# Reading a binder's interface, one candidate at a time

What does the binder cover on its target, a thioesterase domain-containing protein from Rhodospirillales? It covers a largely greasy surface: a helix and loop from E17 to F26, a second helix from G57 to Y69, and an exposed strand from V82 to F90. Charged R50, D65 and D85 sit among the greasy residues.

The binder is an 85-residue minibinder. Its strand 1 runs beside the target's strand, helix 1 crosses the middle, and helix 3 reaches the E17–F26 segment. Structures and outcomes alike are computed, not measured, so any predicted effect on binding may be mistaken.

Target sequence: MAHPTDWTLEHVRRHIEEGLPLVPLFNLEVVEASPERGLLRLNEGAPVRRPGGSVAGPVQFALADVATYALILAVKRDPAAVTVDMAINFLRPAMTLPLLAEATTLRAGRRLFTADVRISEEASGKLVAQATTTYALSDWAGQ

Starting binder sequence: SDDEPGSMRLTRVDGEYSPTGYPPDDKLAQLLALLMRLETDQRRGRPVSEADEAELERLLEEFPEEDPALYRAFLAARERRRAAQ

Here is the predicted structure of the unmutated complex.
């Protein structure tokens, strides 16, 4: 079955929820998937904290990765795109939920897609992490 | 302390994801890297192998018992995966 020519938010949500086990595991929510950005929320109640109360770094990493993937679905319509490199900088302890991850395009090439992801605490607006992600696009069109 | 290291990097080499700049023994990072590999393998049409399942089981058995909500969440995800097979 061919992927849709436009990935609506609902198509993106369903694809991500069905294909990415970390999404239902941590109750991640796709808030926006558009050419302008991929926006994900890590909601209250998710079991993601270290003993000291901060949201675990690896969970923030996963949040940023999924936000990038949502953006790629909207921009490139490439469900077989995969992460090849991601670096995240933890700028401040993430102490409150929800967290928002906003992915925006740095470069949308034919083979590589690079994005900037900013993670903030939703209530305060404080920036807690920044990531740079690179995905390898696929030749999904069956060429 | 429980302070985050300053950064974490994950690079795909020969189909595997290896975290760098982060404590190498962090089990949550290892678990999330494995799940990410399994998911990307499925995107590219590669089924989950018996070795992959054994590695996931090994990591889950090593997960600290004092984090029971996270542990139960991973067990539930495992059951969903098995039901989908």
């Amino acid at each position: 079955m061919a992927h849709p020519t436009d990935w609506t938010l609902e198509h993106v949500r369903r694809h991500i929820e069905e294909g990415l086990p970390l999404v239902p595991l941590f109750n991640l929510e796709v808030v926006e998937a558009s050419p302008e950005r991929g926006l994900l929320r890590l909601n209250e109640g998710a079991p993601v904290r270290r003993p000291g109360g901060s949201v675990a770094g690896p969970v923030q990493f996963a949040l940023a990765d999924v936000a990038t993937y949502a953006l790629i679905l909207a921009v490139k319509r490439d469900p077989a795109a995969v992460t090849v490199d991601m670096a995240i900088n933890f700028l401040r302890p993430a102490m409150t939920l929800p967290l928002l991850a906003e992915a925006t395009t740095l470069r949308a090439g034919r083979r590589l897609f690079t994005a900037d992801v900013r993670i903030s605490e939703e209530a305060s607006g404080k920036l807690v992490a920044q990531a740079t992600t690179t995905y390898a696009l696929s030749d999904w069109a069956g060429q | 302390s429980d302070d985050e290291p300053g950064s974490m990097r994950l690079t795909r080499v020969d189909g595997e994801y290896s975290p760098t700049g982060y404590p190498p023994d962090d089990k949550l990072a290892q678990l999330l890297a494995l799940l990410m590999r399994l998911e990307t393998d499925q995107r590219r049409g590669r089924p989950v192998s018996e070795a992959d399942e054994a590695e996931l089981e090994r990591l889950l058995e090593e997960f600290p018992e004092e984090d029971p909500a996270l542990y139960r969440a991973f067990l539930a995800a495992r059951e969903r995966r098995r039901a989908a097979q």

Each candidate is built on the running best, and replaces it only if predicted to bind better.

## 1. Candidate P5→V, S7→N, M8→I

Q: What's the binding outcome of P5→V in the first loop, with S7→N and M8→I on strand 1?

A: A large reduction, by prediction. M8 lies against the target's P58, F61 and F90. I8 keeps both phenylalanines and the backbone pairing with I88, but loses P58. V5 stays peripheral, while N7 gains an H-bond to the target's N89. Perhaps the shorter, branched isoleucine fills this greasy spot less well, though the swaps aren't separated.

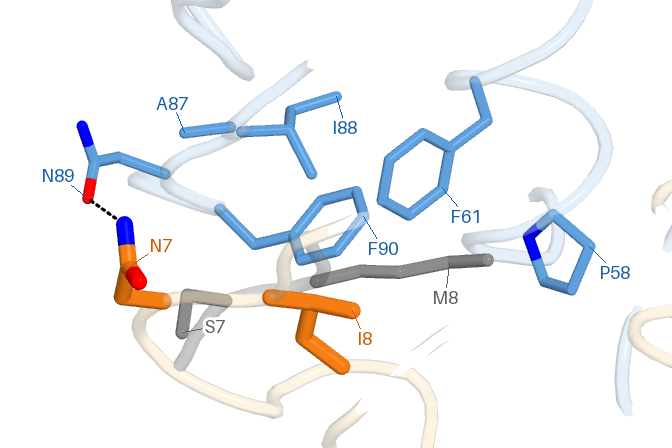
M8→I and S7→N beside the target's P58, F61, A87, I88, N89 and F90, with old side chains gray, new ones orange and target residues blue. Dashes in these pictures mark polar contacts in a single prediction; only those that persist from model to model count as bonds in the text.

## 2. Candidate G6→T, M36→R, R43→H, A73→E

Q: Does combining G6→T in the first loop, M36→R and R43→H on helix 1, and A73→E on helix 3 cost us anything in binding to the target?

A: Yes, a large predicted loss. T6 keeps its backbone pairing with the target's F90. R36 gives up F61 and T83 for a salt bridge with D65. H43 keeps Y69 but loses A80, V82 and the H-bond to A81's backbone, and E73 drops L25. Swapping greasy side chains for charged ones at 36 and 73 may be part of the cost.

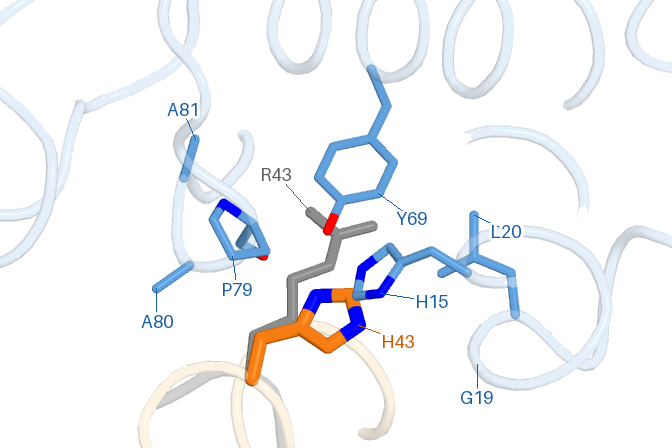
R43→H with the target's H15, G19, L20, Y69, P79, A80 and A81.

## 3. Candidate M36→I, R43→N, L70→F, F74→Y

Q: Would a variant with M36→I and R43→N on helix 1, plus L70→F and F74→Y on helix 3, be preferred over the running best for engaging the target?

A: No, the running best is predicted to bind better. I36 only grazes the target, where M36 met F61 and T83. N43 keeps Y69, A80 and the H-bond to A81's backbone, but loses V82. F70 adds L25 and P47 to its F26 contact, while Y74 loosens its hold on L25. Isoleucine's shorter reach at 36 may contribute.

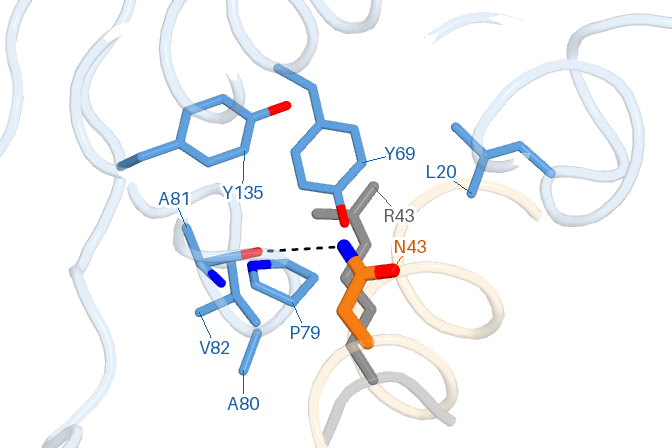
R43→N with the target's L20, Y69, P79, A80, A81, V82 and Y135.

## 4. Candidate D2→T, L10→M, L32→V, R43→Y

Q: Rank D2→T in the first loop, L10→M on strand 1, and L32→V and R43→Y on helix 1 against the running best: which binds the target more strongly?

A: Neither; they are predicted to be about equal. T2 touches nothing, as before, and M10 keeps F61 and its pairing with M86. V32 trades the target's L22 for F26 and A62. Y43 keeps A80 and gains H15, but loses Y69, V82 and the H-bond to A81's backbone. Gains and losses may simply offset.

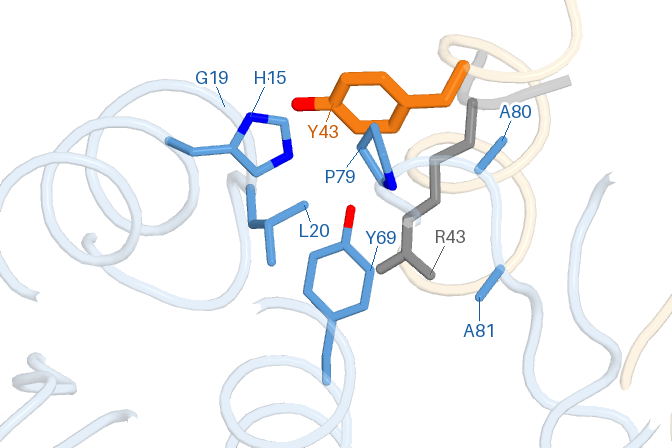
R43→Y with the target's H15, G19, L20, Y69, P79, A80 and A81.

## 5. Candidate R12→M, D67→Y, A84→R

Q: Would R12→M on strand 1, with D67→Y and A84→R on helix 3, hurt how this binder sticks to the target?

A: No, it should help, according to the prediction. M12 keeps R12's contacts with V84, and R84 touches nothing. The visible change is at 67: D67 sat at the fringe near the target's R49, whereas Y67 lies against L25, F26 and P47 and H-bonds to P47's backbone. An aromatic ring plausibly suits that greasy patch. M12, Y67 and R84 all carry forward into the new running best.

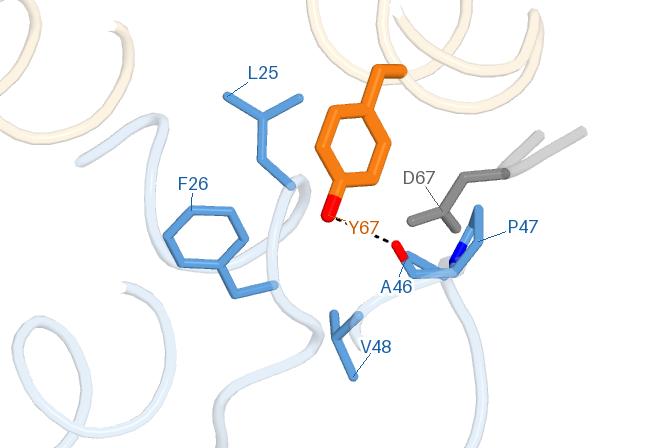
D67→Y with the target's L25, F26, A46, P47 and V48, the old binder laid onto the new pose.

## 6. Candidate M8→K, D26→M, Y67→N

Q: Is M8→K on strand 1, with D26→M in the loop before helix 1 and Y67→N on helix 3, a neutral change as far as binding goes?

A: No, it's predicted to be strongly detrimental. K8 keeps F61 and F90 but loses P58, and puts a charge among greasy residues. M26 gives up D26's salt bridge with the target's R50 to touch P58. N67 leaves L25 and F26 and only skims P47. Losing greasy contact at 8 and 67 is a likely contributor.

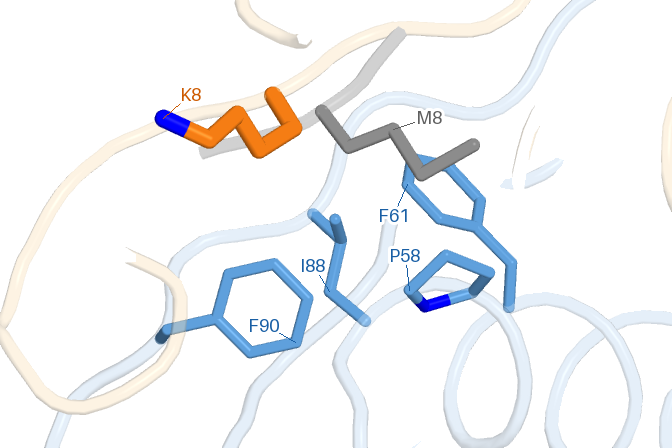
M8→K with the target's P58, F61, I88 and F90.

## 7. Candidate D2→P, T11→R, R43→K, L56→F

Q: What's the binding outcome of D2→P in the first loop, T11→R on strand 1, R43→K on helix 1 and L56→F on helix 2?

A: A large predicted reduction. Yet R11 turns T11's H-bond with the target's D85 into a salt bridge, K43 keeps all of R43's contacts, and F56 is as remote as L56. P2 loses only a faint touch on R50. Elsewhere, E4 and Y22 let go of R50. The contacts at the swapped positions don't explain so large a drop.

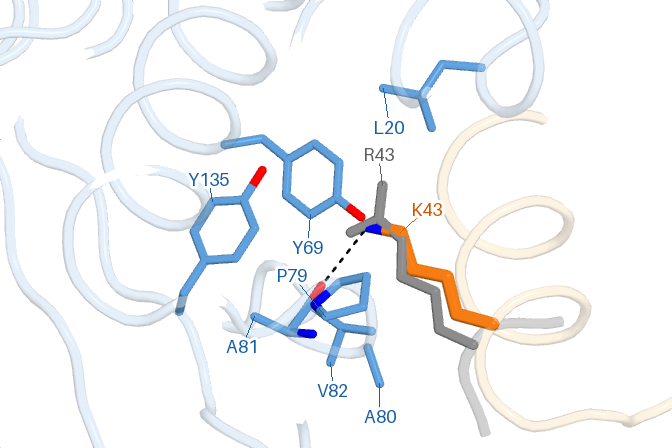
R43→K with the target's L20, Y69, P79, A80, A81, V82 and Y135.

## 8. Candidate R9→K, L28→I, R43→Y, L60→H

Q: Does putting R9→K on strand 1, L28→I and R43→Y on helix 1, and L60→H on helix 2 cost us anything in binding to the target?

A: Yes, much of the binding is predicted to be lost. K9 keeps A87 but not the salt bridge with the target's D85. I28 exchanges F26 for A56. Y43 keeps Y69 and reaches L20, but loses A80, V82 and the H-bond to A81's backbone. H60 loses a marginal touch on L25. The missing polar contacts at 9 and 43 may matter together.

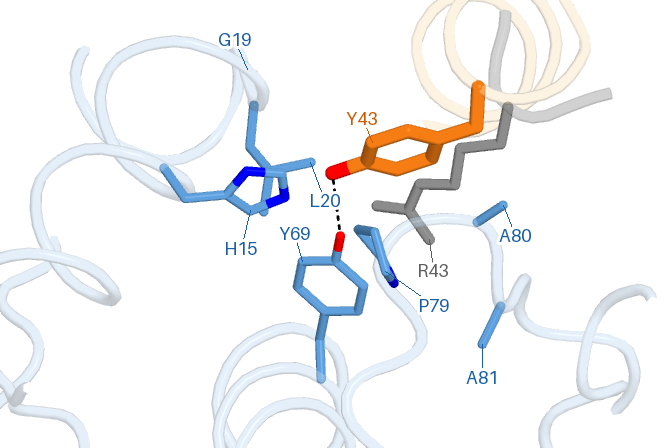
R43→Y with the target's H15, G19, L20, Y69, P79, A80 and A81.

## 9. Candidate E4→G, R43→K, L70→N, A76→R

Q: Would a variant with E4→G in the first loop, R43→K on helix 1, and L70→N and A76→R on helix 3 be preferred over the running best for engaging the target?

A: Yes, it is predicted to bind better. That is surprising at position 4, where G4 abandons E4's salt bridge with the target's R50 and its contacts with A56 and G57. D26 still bridges R50, however. K43 keeps R43's contacts, N70 still meets L25, and R76 touches nothing. The contacts don't explain the gain. G4, K43, N70 and R76 join the running best.

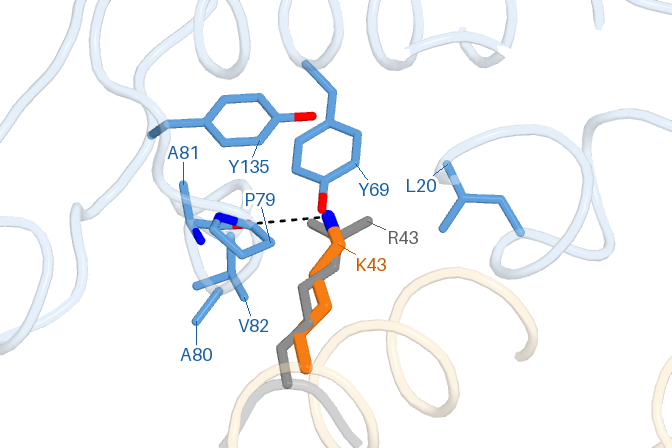
R43→K with the target's L20, Y69, P79, A80, A81, V82 and Y135.

## 10. Candidate S7→N, M8→I, Y71→R, R81→V

Q: Rank S7→N and M8→I on strand 1, with Y71→R and R81→V on helix 3, against the running best: which binds the target more strongly?

A: The running best, by a large predicted margin. I8 again loses P58, though N7 H-bonds to N89 and to I88's backbone. R71 loses Y71's contact with P21. V81 touches P21 but gives up R81's salt bridge with the target's E18. An uncharged valine cannot replace that charge pairing, a plausible part of the loss.

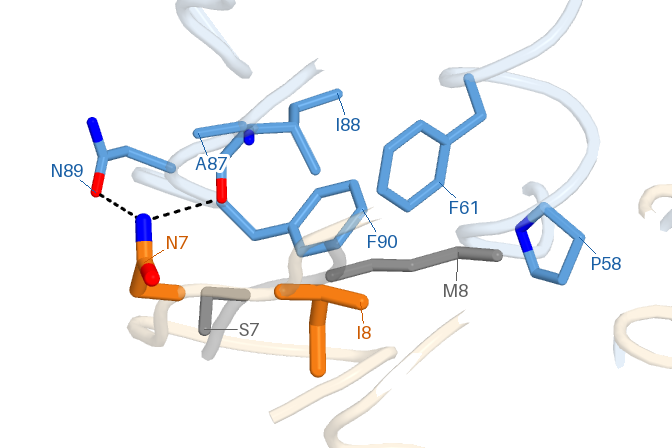
M8→I and S7→N with the target's P58, F61, A87, I88, N89 and F90.

## 11. Candidate S1→P, S7→N, M8→I

Q: Would S1→P at the start of the chain, with S7→N and M8→I on strand 1, hurt how this binder sticks to the target?

A: Yes, it's predicted to hurt. P1 touches nothing, just like S1, and N7 makes only slight contact with I88 and N89. I8 keeps F61, F90 and the I88 pairing but misses P58. The poorer greasy fit at 8 is again a reasonable suspect, still unseparated from N7.

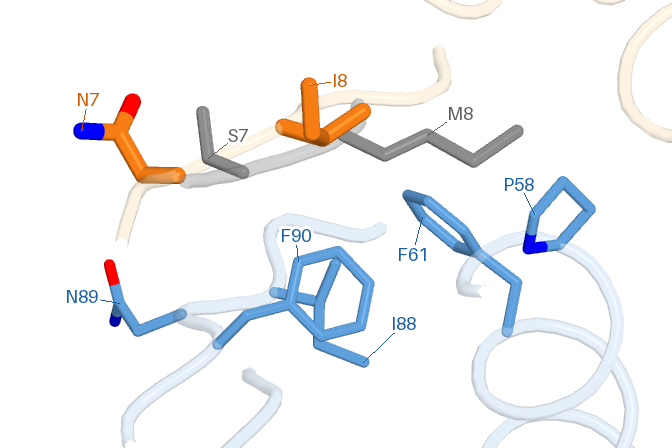
M8→I and S7→N with the target's P58, F61, I88, N89 and F90.

## 12. Candidate Y22→S, D26→N, L28→A, L31→M

Q: Are Y22→S and D26→N in the loop before helix 1, with L28→A and L31→M on the helix, a neutral change as far as binding goes?

A: No, the prediction is strongly detrimental. Y22 H-bonds to the target's R50 and lies against P58; S22 does neither. N26 is uncharged and loses D26's salt bridge with R50. A28 keeps P58 but not F26, which M31 now reaches. Leaving R50 without these partners probably contributes.

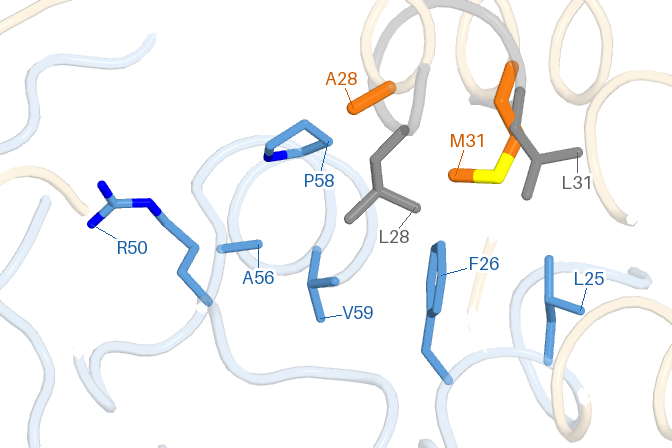
L28→A and L31→M with the target's L25, F26, R50, A56, P58 and V59.

## 13. Candidate P5→V, S7→N, M8→I

Q: What's the binding outcome of P5→V in the first loop, with S7→N and M8→I on strand 1, now that the running best has changed?

A: A reduction, by prediction. V5 remains peripheral. N7 H-bonds to N89 and to I88's backbone, while I8 loses P58 once more. Those extra polar contacts evidently don't rescue the modelled binding, and the smaller greasy contact at 8 may be one reason.

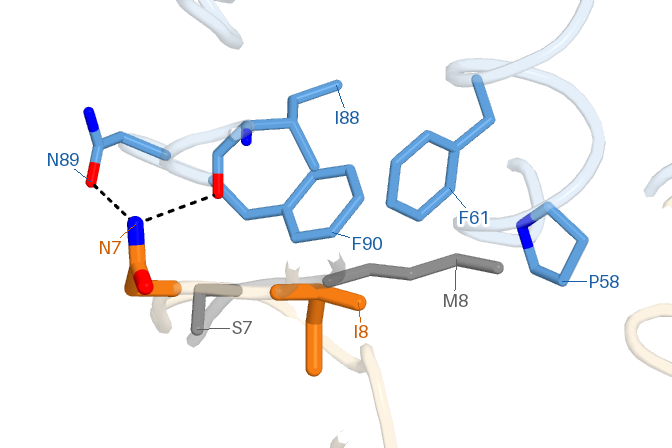
M8→I and S7→N with the target's P58, F61, I88, N89 and F90.

## 14. Candidate P5→Q, L10→M, Y17→N, R44→H

Q: Does joining P5→Q in the first loop, L10→M on strand 1, Y17→N on strand 2 and R44→H on helix 1 cost us anything in binding to the target?

A: No cost; binding is predicted to hold. Q5 stays peripheral, and M10 keeps F61 and the M86 pairing. N17 loses Y17's contacts with T83, and H44 keeps V82 but not the H-bonds to the backbones of A80 and A136. New contacts elsewhere, including Y22 against F90, may compensate.

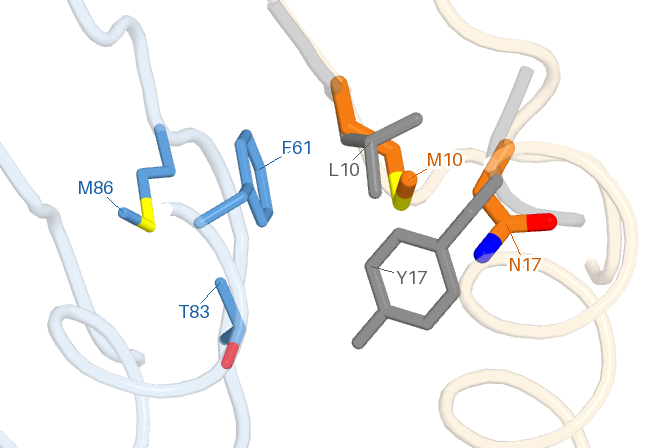
L10→M and Y17→N with the target's F61, T83 and M86.

## 15. Candidate L32→A, E39→K, R44→A

Q: Would a variant with L32→A, E39→K and R44→A, all on helix 1, be preferred over the running best for engaging the target?

A: No, the running best is predicted to bind far better. A32 keeps P58 and reaches F26, but loses L22, F61 and A62. K39 gains a salt bridge with the target's D65 while leaving P21 and L22. A44 loses everything R44 held: V82 and the backbones of A80 and A136. Alanine's small size likely leaves gaps at 32 and 44.

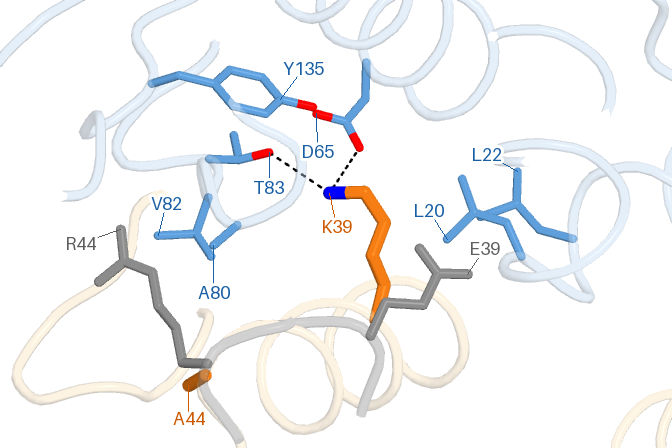
E39→K and R44→A with the target's L20, L22, D65, A80, V82, T83 and Y135.

## 16. Candidate S7→N, D26→M, N70→L, F74→L

Q: Rank S7→N on strand 1, D26→M in the loop before helix 1, and N70→L and F74→L on helix 3 against the running best: which binds the target more strongly?

A: The running best, by a large predicted margin. N7 changes little. M26 loses the salt bridge with the target's R50, though neighboring D25 picks one up. L70 adds F26 to L25. L74 meets only L25, where F74 spanned E18, G19, L20, P21 and P24. Losing the broad aromatic ring at 74 may be costly.

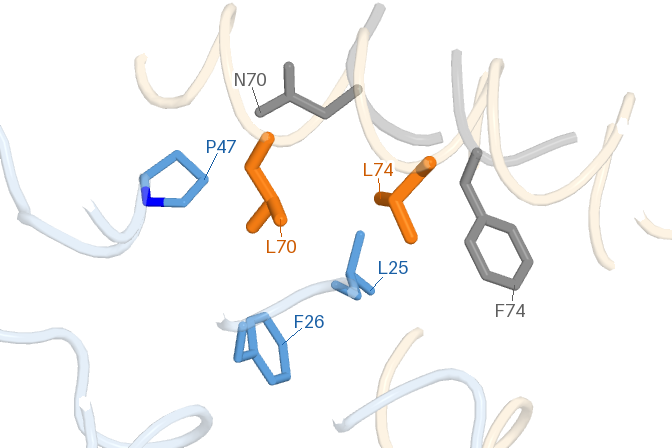
F74→L and N70→L with the target's L25, F26 and P47, the old binder laid onto the new pose.

## The design left standing

The overall best is the candidate from section 9, predicted to bind far better than the start. It carries E4→G, R12→M, R43→K, D67→Y, L70→N, A76→R and A84→R.

Final binder sequence: SDDGPGSMRLTMVDGEYSPTGYPPDDKLAQLLALLMRLETDQKRGRPVSEADEAELERLLEEFPEEYPANYRAFLRARERRRARQ

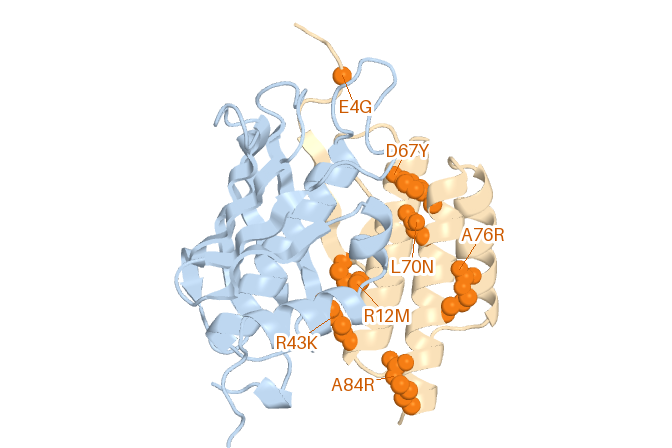
The whole final complex, target pale blue and binder pale orange, with side chains that differ from the start as orange spheres.

## What does this target want from a binder?

On strand 1, the predictions favor keeping M8, a long greasy side chain against P58, F61 and F90. Every candidate with I8 or K8 is predicted weaker, though always with other swaps, and S7→N accompanies every I8. L10→M looks tolerable.

Near R50, favor an acid at 26: candidates replacing D26 all fare far worse, again in combination. An acid at 4 seems dispensable.

Along helix 1, favor greasy side chains at 28, 32 and 36, and avoid alanine at 32. At 43, a long, positively charged side chain keeps the contacts with Y69, A80, V82 and A81, but K43 appears in both a weaker and a stronger candidate, so its own effect is unsettled. At 44, histidine passes in one mixture, while alanine appears in a much weaker one.

On helix 3, favor aromatics at 67 and 74, and a positive charge at 81 facing E18. Avoid acid at 73. And be wary of counting contacts: a new salt bridge at 11, 36 or 39 accompanies a large predicted loss each time.